Redesigning a minibinder against a glycerol-3-phosphate responsive antiterminator

The target, an antiterminator from Atribacterota (possibly just one domain of it), is: MSRIDELLRGFPVIGALRSTNTKDLREEDLRFCPVYFILEGDIFEARRLVAFADDRVAFFLHLDLFGGIAPDEAGFLLLRELFPRVKGIISTRARTLTLARRMEFMTIFRLFCIDSESLRTGLKVIQEVGPDAVEILPGIVFPKICRFLPLEGFPPVICGGFIRTPKEVREILKSGALAVSTSAKDLWRMNEALKEYRQR

The starting binder, 78 residues with three helices, is: DDDDDDENEEAYSELKDMLAELYDLLEEVEDEEKKKIIKMMIKVFEELKDILASGGDEDYFYDLLKKFLDDFLSSAKR

Folding the sequences together gives this model.
Amino acid sequence: MSRIDELLRGFPVIGALRSTNTKDLREEDLRFCPVYFILEGDIFEARRLVAFADDRVAFFLHLDLFGGIAPDEAGFLLLRELFPRVKGIISTRARTLTLARRMEFMTIFRLFCIDSESLRTGLKVIQEVGPDAVEILPGIVFPKICRFLPLEGFPPVICGGFIRTPKEVREILKSGALAVSTSAKDLWRMNEALKEYRQR
Amino acid sequence: DDDDDDENEEAYSELKDMLAELYDLLEEVEDEEKKKIIKMMIKVFEELKDILASGGDEDYFYDLLKKFLDDFLSSAKR
């Protein structure tokens, strides 16, 4: 069982937090998922979002383009001190993930899967970095591309991007994804039913 | 329906986020073949963004997105 799988506790929907769904965010919204992704914003927005969650919620921070934290050693030290519930880093950049791993953060490699070359190049990054999971974007394509992924040695897959319906969530999970990342709060509620189905 | 407007706003926001990251990645990448692939994805997503901004049909947007991604994936040689 992967470190990320342990944080999920059998709940396969990850709450993605973006400006479209955080301005009216309520504390109860952060009770549907054990893991949330902070996909955009700055250090002040992250502080507000983390303060809304109870102690059992874990966060991953998409650091590319994030305001107020540089992807360097001082930045990761600052993250650890300010946000102990940020357990990991999401990035498209091998250098950022390599340093994050050295600083003992969990790592998620964001892979834009647009053709066979982007997949091949992404596999090289995966071998170099050894991320805890790969987030495939756009996640909606995963059922069509999952057969092209290596059977062994590939990290757990998280699918994010353009996922809008419960049927799509179920199809992605049925295709072998560990989890779905979505900003649609209605889909976060699926965790209650999906946990019972996906017992391990 | 009001739900349709919310879904378009979400898709638009996701598309903007993906574009921002793709533009950032394009500046970092030095491999010319990877640059070409990234530029093509940017072009496709910019066109889709314009469709959403003009109030285009949500179902048409998702059908077009799936078609573009199928075409990209089908170009893979085995």

The site has a hydrophobic stretch, including target Phe112, Ile114 and Phe162, bordered by charged residues such as Arg18, Arg110, Asp115 and Arg164. All structures and outcomes here are model predictions, untested by experiment. Each mutant is compared with the parent sequence, the best design so far.

In the p.Leu15Pro, p.Leu25Asn, p.Tyr62Asp and p.Ser75Tyr mutant, the predicted interaction is greatly weakened. Binder Leu15 and Tyr62 originally lie against target Phe162, but the mutant cannot be placed reliably. A helix-breaking proline and a charge beside that ring are both plausible causes.

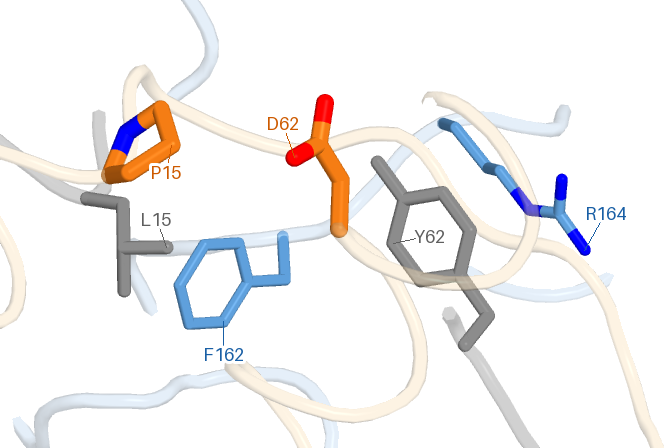
p.Tyr62Asp and p.Leu15Pro, laid onto the parent's pose near target Phe162 and Arg164, with old side chains gray, new ones orange and target residues blue. Dashes in these pictures mark polar contacts in a single prediction; the text goes by what most predictions agree on, which may be fewer bonds.

As a result of p.Ser13Gly, p.Glu14Ala and p.Met18Leu, predicted affinity drops sharply. In the parent, binder Ser13 touches target Thr20, Met18 nestles between target Phe112 and Phe162, and Glu14 bonds to target Arg18 and the Phe162 backbone. Alanine cannot make those side-chain bonds, though the new pose is too uncertain to interpret.

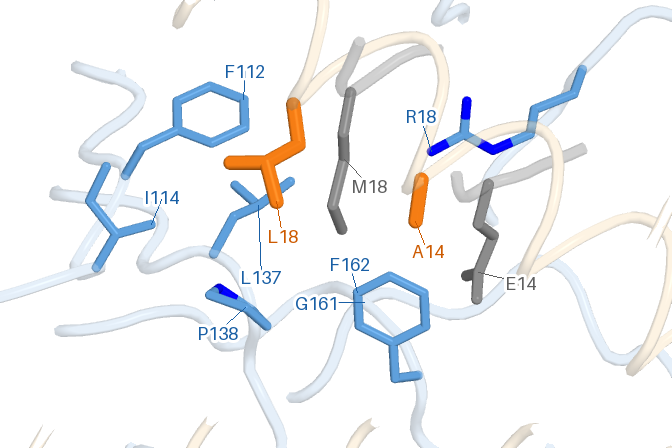
p.Met18Leu and p.Glu14Ala, with target Arg18, Phe112 and Phe162.

There is reason to expect that p.Met41Arg makes binding weaker. The methionine, on the binder's second helix, rests on target Ile114. No dependable pose emerges with arginine, whose charge probably suits this greasy spot poorly.

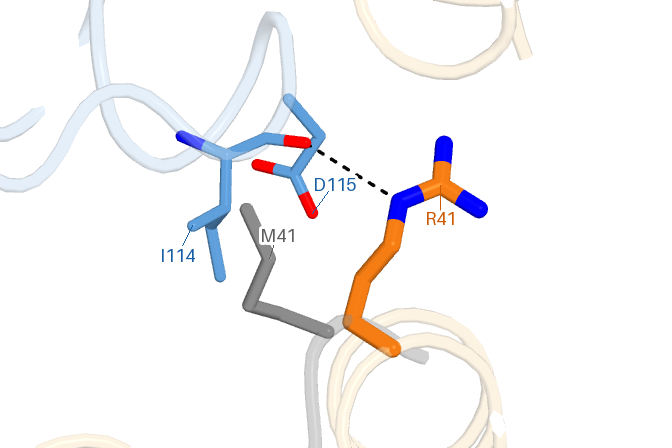
p.Met41Arg, with target Ile114 and Asp115.

Under p.Glu10Thr, p.Asp59Ala and p.Phe61Tyr, computed affinity moves far downward. Binder Glu10 hydrogen-bonds to target Ser183 in the parent, while Asp59 and Phe61 only graze target Arg164 and Phe162. Threonine may be too short for that bond, but the pose is unresolved and the cause unclear.

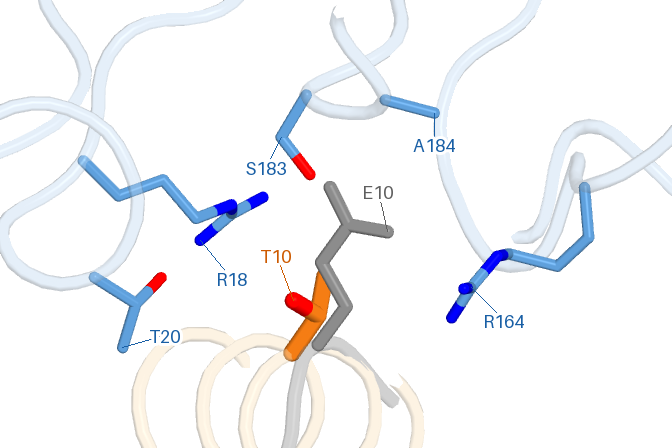
p.Glu10Thr, near target Ser183 and Ala184.

Once p.Phe72Val is introduced, the binder is predicted to be neither appreciably tighter nor weaker. Both side chains reach target Ile114 from the third helix, so a ring seems unnecessary here. The parent sequence stays.

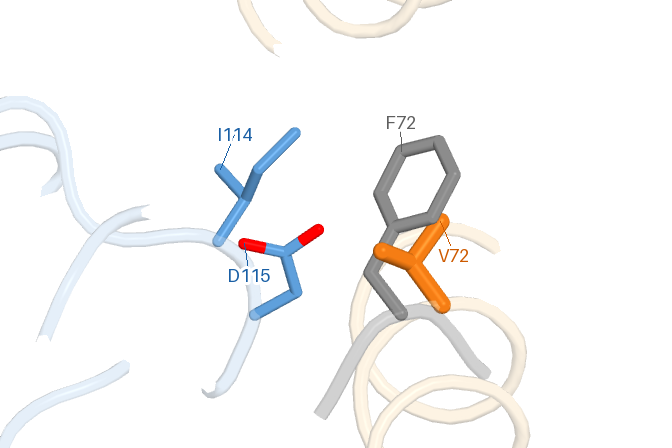
p.Phe72Val, with target Ile114 and Asp115.

In the p.Ser13Ala, p.Met18Glu and p.Arg78Gln mutant, modelled recognition of the target is far poorer. No clear pose is found. Binder Arg78 has no lasting contact to lose and Ser13 simply touches target Thr20, so the likeliest cost is burying glutamate where Met18 meets target Phe112 and Leu137.

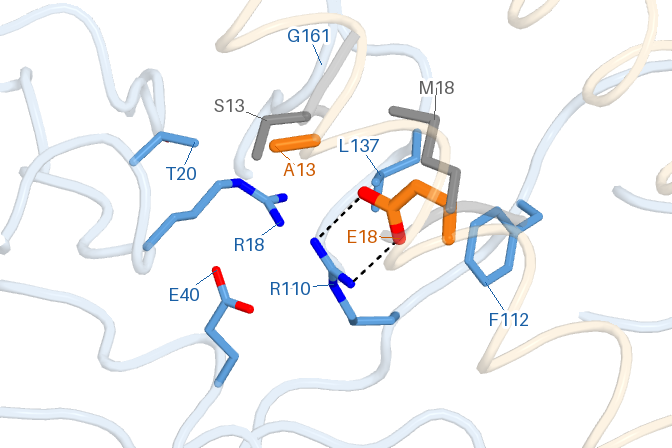
p.Met18Glu and p.Ser13Ala, with target Thr20, Phe112 and Leu137.

In the p.Ile37His mutant, the predicted interaction is strengthened. On the second helix, isoleucine contacts target Ile114, Asp115 and Glu117. Histidine leaves Ile114, hydrogen-bonds to Asp115 and reaches Ser118, suggesting that this polar edge prefers a polar partner. The pose also shifts, bringing binder Met40 onto target Ile114. This becomes the parent sequence.

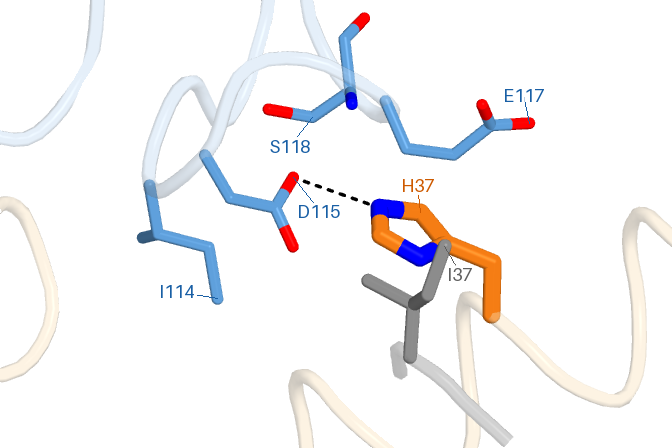
p.Ile37His, with target Ile114, Asp115, Glu117 and Ser118.

As a result of p.Asp17Glu, p.Ala20Glu, p.Glu21Asp and p.Lys34Tyr, predicted affinity increases. The longer binder Glu17 keeps the salt bridge to target Arg18 and adds another to Arg110, while Asp21 retains its predecessor's bonds to target His62 and Arg110. Binder Glu20 settles against target Leu65, and Tyr34 covers target Thr121 and Val125, where lysine had no stable contact. Extra reach and packing may both help, though the pose moves too. All four mutations are carried forward.

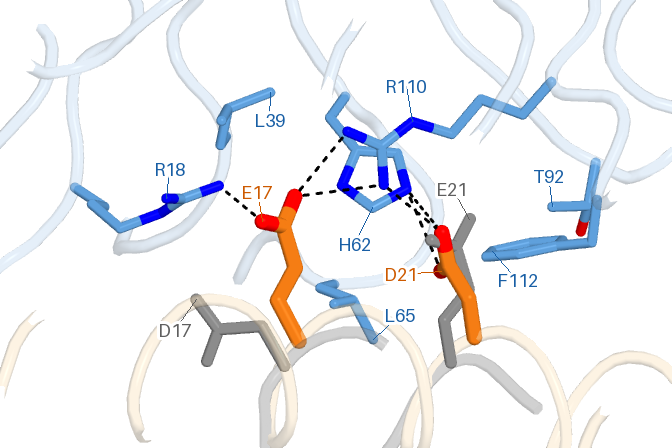
p.Glu21Asp and p.Asp17Glu, with target Arg18, His62 and Arg110.

There is reason to expect that p.Met18Ser, p.Ile38Thr and p.Lys77Glu make binding stronger. Binder Ser18 keeps only target Phe112 among methionine's partners, and position 38 stays off the interface. Replacing binder Lys77 gives up packing on target Phe148 but removes a positive charge near Arg147. That relief may outweigh the lost contacts, although no mutation is tested alone. All three join the parent sequence.

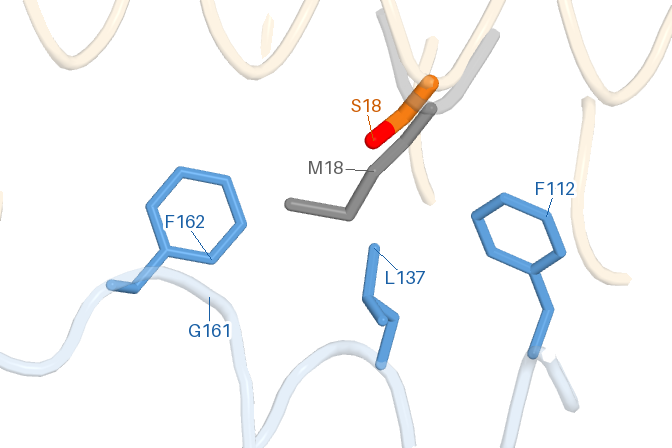
p.Met18Ser, with target Phe112, Leu137 and Phe162.

Under p.Glu58Ala, p.Tyr62Ile and p.Glu77Ala, computed affinity falls steeply. Binder Glu58 and Tyr62 both lean on target Arg164 in the parent. Ala58 scarcely reaches it, and Ile62 keeps only target Phe162. With binder Glu77 making little contact beforehand, uncovering the arginine is a reasonable explanation.

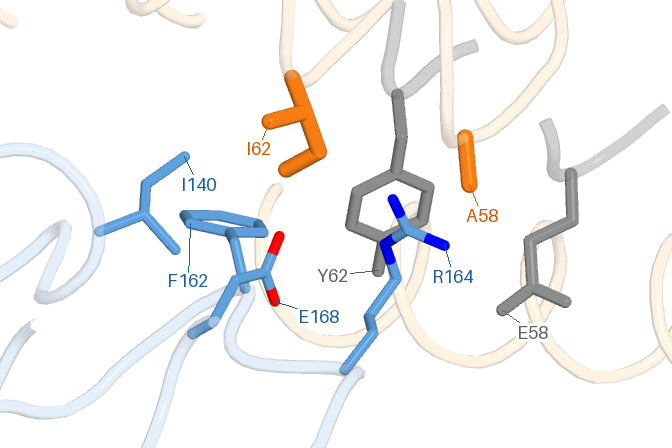
p.Tyr62Ile and p.Glu58Ala, with target Phe162 and Arg164.

Once p.Glu9Asp, p.Glu14Gln, p.Leu15Phe and p.Val44Ala are introduced, the binder is predicted to be much weaker. The shorter binder Asp9 loses a salt bridge to target Lys23. Binder Gln14 keeps the backbone bond to target Phe162 but leaves Arg18 and Gly161. Binder Phe15 still meets target Phe162, and position 44 remains peripheral. The first helix may need its acids to reach these basic partners.

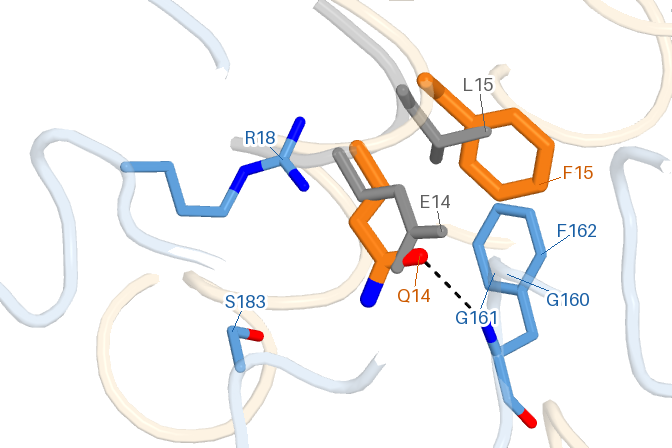
p.Glu14Gln and p.Leu15Phe, with target Arg18, Gly161 and Phe162.

In the p.Leu25Trp, p.Glu58Gln, p.Tyr62Ser and p.Asp70Glu mutant, modelled recognition is much poorer, with no trustworthy pose. Tryptophan may crowd target Thr92, where leucine fits, and serine is probably too small to span target Phe162 and Arg164. Binder Glu58's contact with that arginine and Asp70's salt bridge to target Lys144 may also be disturbed.

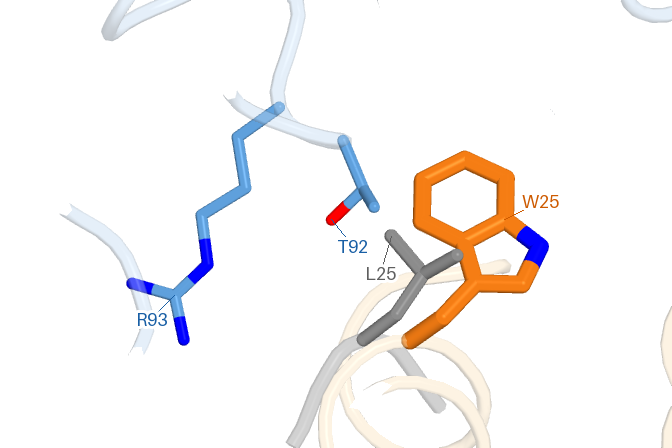
p.Leu25Trp, with target Thr92 and Arg93.

In the p.Ala11Leu mutant, the predicted interaction is weakened. Leucine presses on target Phe162, which alanine only brushes. Elsewhere, binder Glu17 loses a hydrogen bond to target His62 and salt bridges rearrange. The contacts offer no clear explanation, though the extra bulk may unsettle the fit.

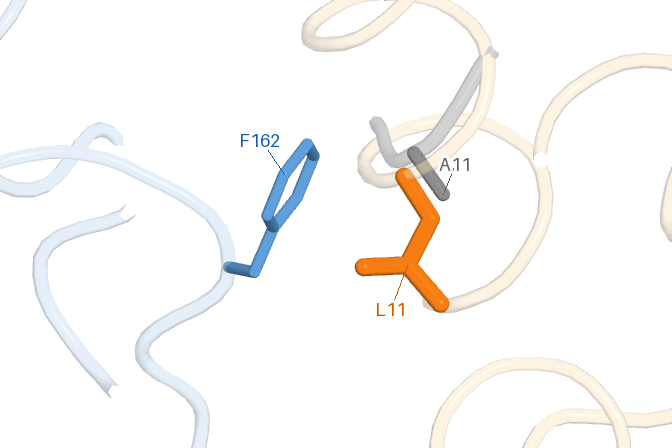
p.Ala11Leu, with target Phe162.

As a result of p.Ser13Gly, p.Asp24Asn and p.Ser75Tyr, predicted affinity increases. Binder Gly13 largely withdraws from target Thr20, Asn24 stays at the fringe near target Asp64, and Tyr75 finds no regular partner. Binder Glu14 regains its salt bridge to target Arg18, which may help, but the cause is uncertain. All three are kept. Gly13 and Tyr75 each appeared in an earlier unsuccessful mutant, so a failed combination need not condemn every member.

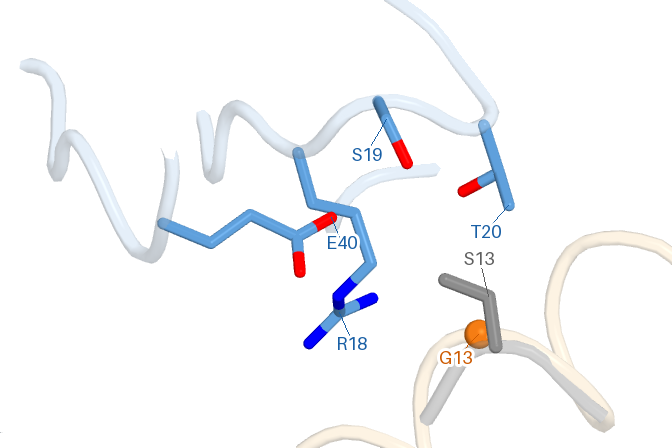
p.Ser13Gly, near target Arg18 and Thr20.

There is reason to expect that p.Glu20Gly, p.Glu33Lys and p.Phe61Leu make binding weaker. Binder Lys33 forfeits glutamate's salt bridges to target Arg120 and Lys124, Gly20 hardly reaches target Leu65, and Leu61 loses target Phe162. Any of these losses could contribute.

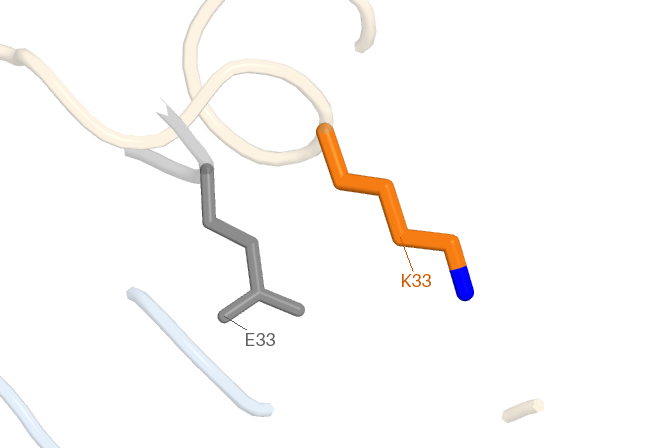
p.Glu33Lys, with the parent laid onto the new pose and no target residue close enough to draw.

The best design overall is the parent sequence completed by p.Ser13Gly, p.Asp24Asn and p.Ser75Tyr. It has a confidently modelled interface and is predicted to bind far better than the start: DDDDDDENEEAYGELKESLEDLYNLLEEVEDEEYKKHTKMMIKVFEELKDILASGGDEDYFYDLLKKFLDDFLSYAER

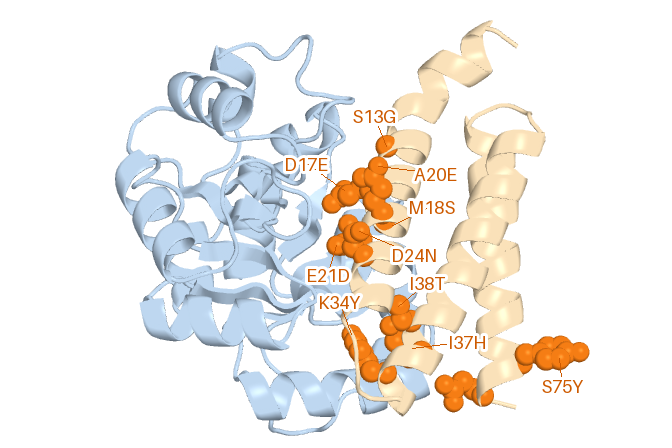
The final complex, with the target pale blue, the binder pale orange and changed side chains as orange spheres.

The predictions favor a hydrophobic center: binder Leu15, Phe61, Tyr62 and Leu65 around target Phe162, Leu22 and Phe45 on target Phe112, and Met41 with a nonpolar residue at 72 on target Ile114. Nearby, they favor histidine at binder position 37 and accommodate tyrosine at 34 and serine at 18.

Around that center, the favored design sets acids against the target's bases: binder Glu9 with Lys23, Glu14 and Glu17 with Arg18, Asp21 with Arg110, Glu33 with Arg120 and Lys124, Glu58 and Asp59 with Arg164, and Asp70 with Lys144.

Single mutations argue against arginine at binder position 41 and leucine at 11. More tentatively, combined mutants argue against proline in the first helix, a buried charge at 18, and replacing binder Glu14 or Tyr62.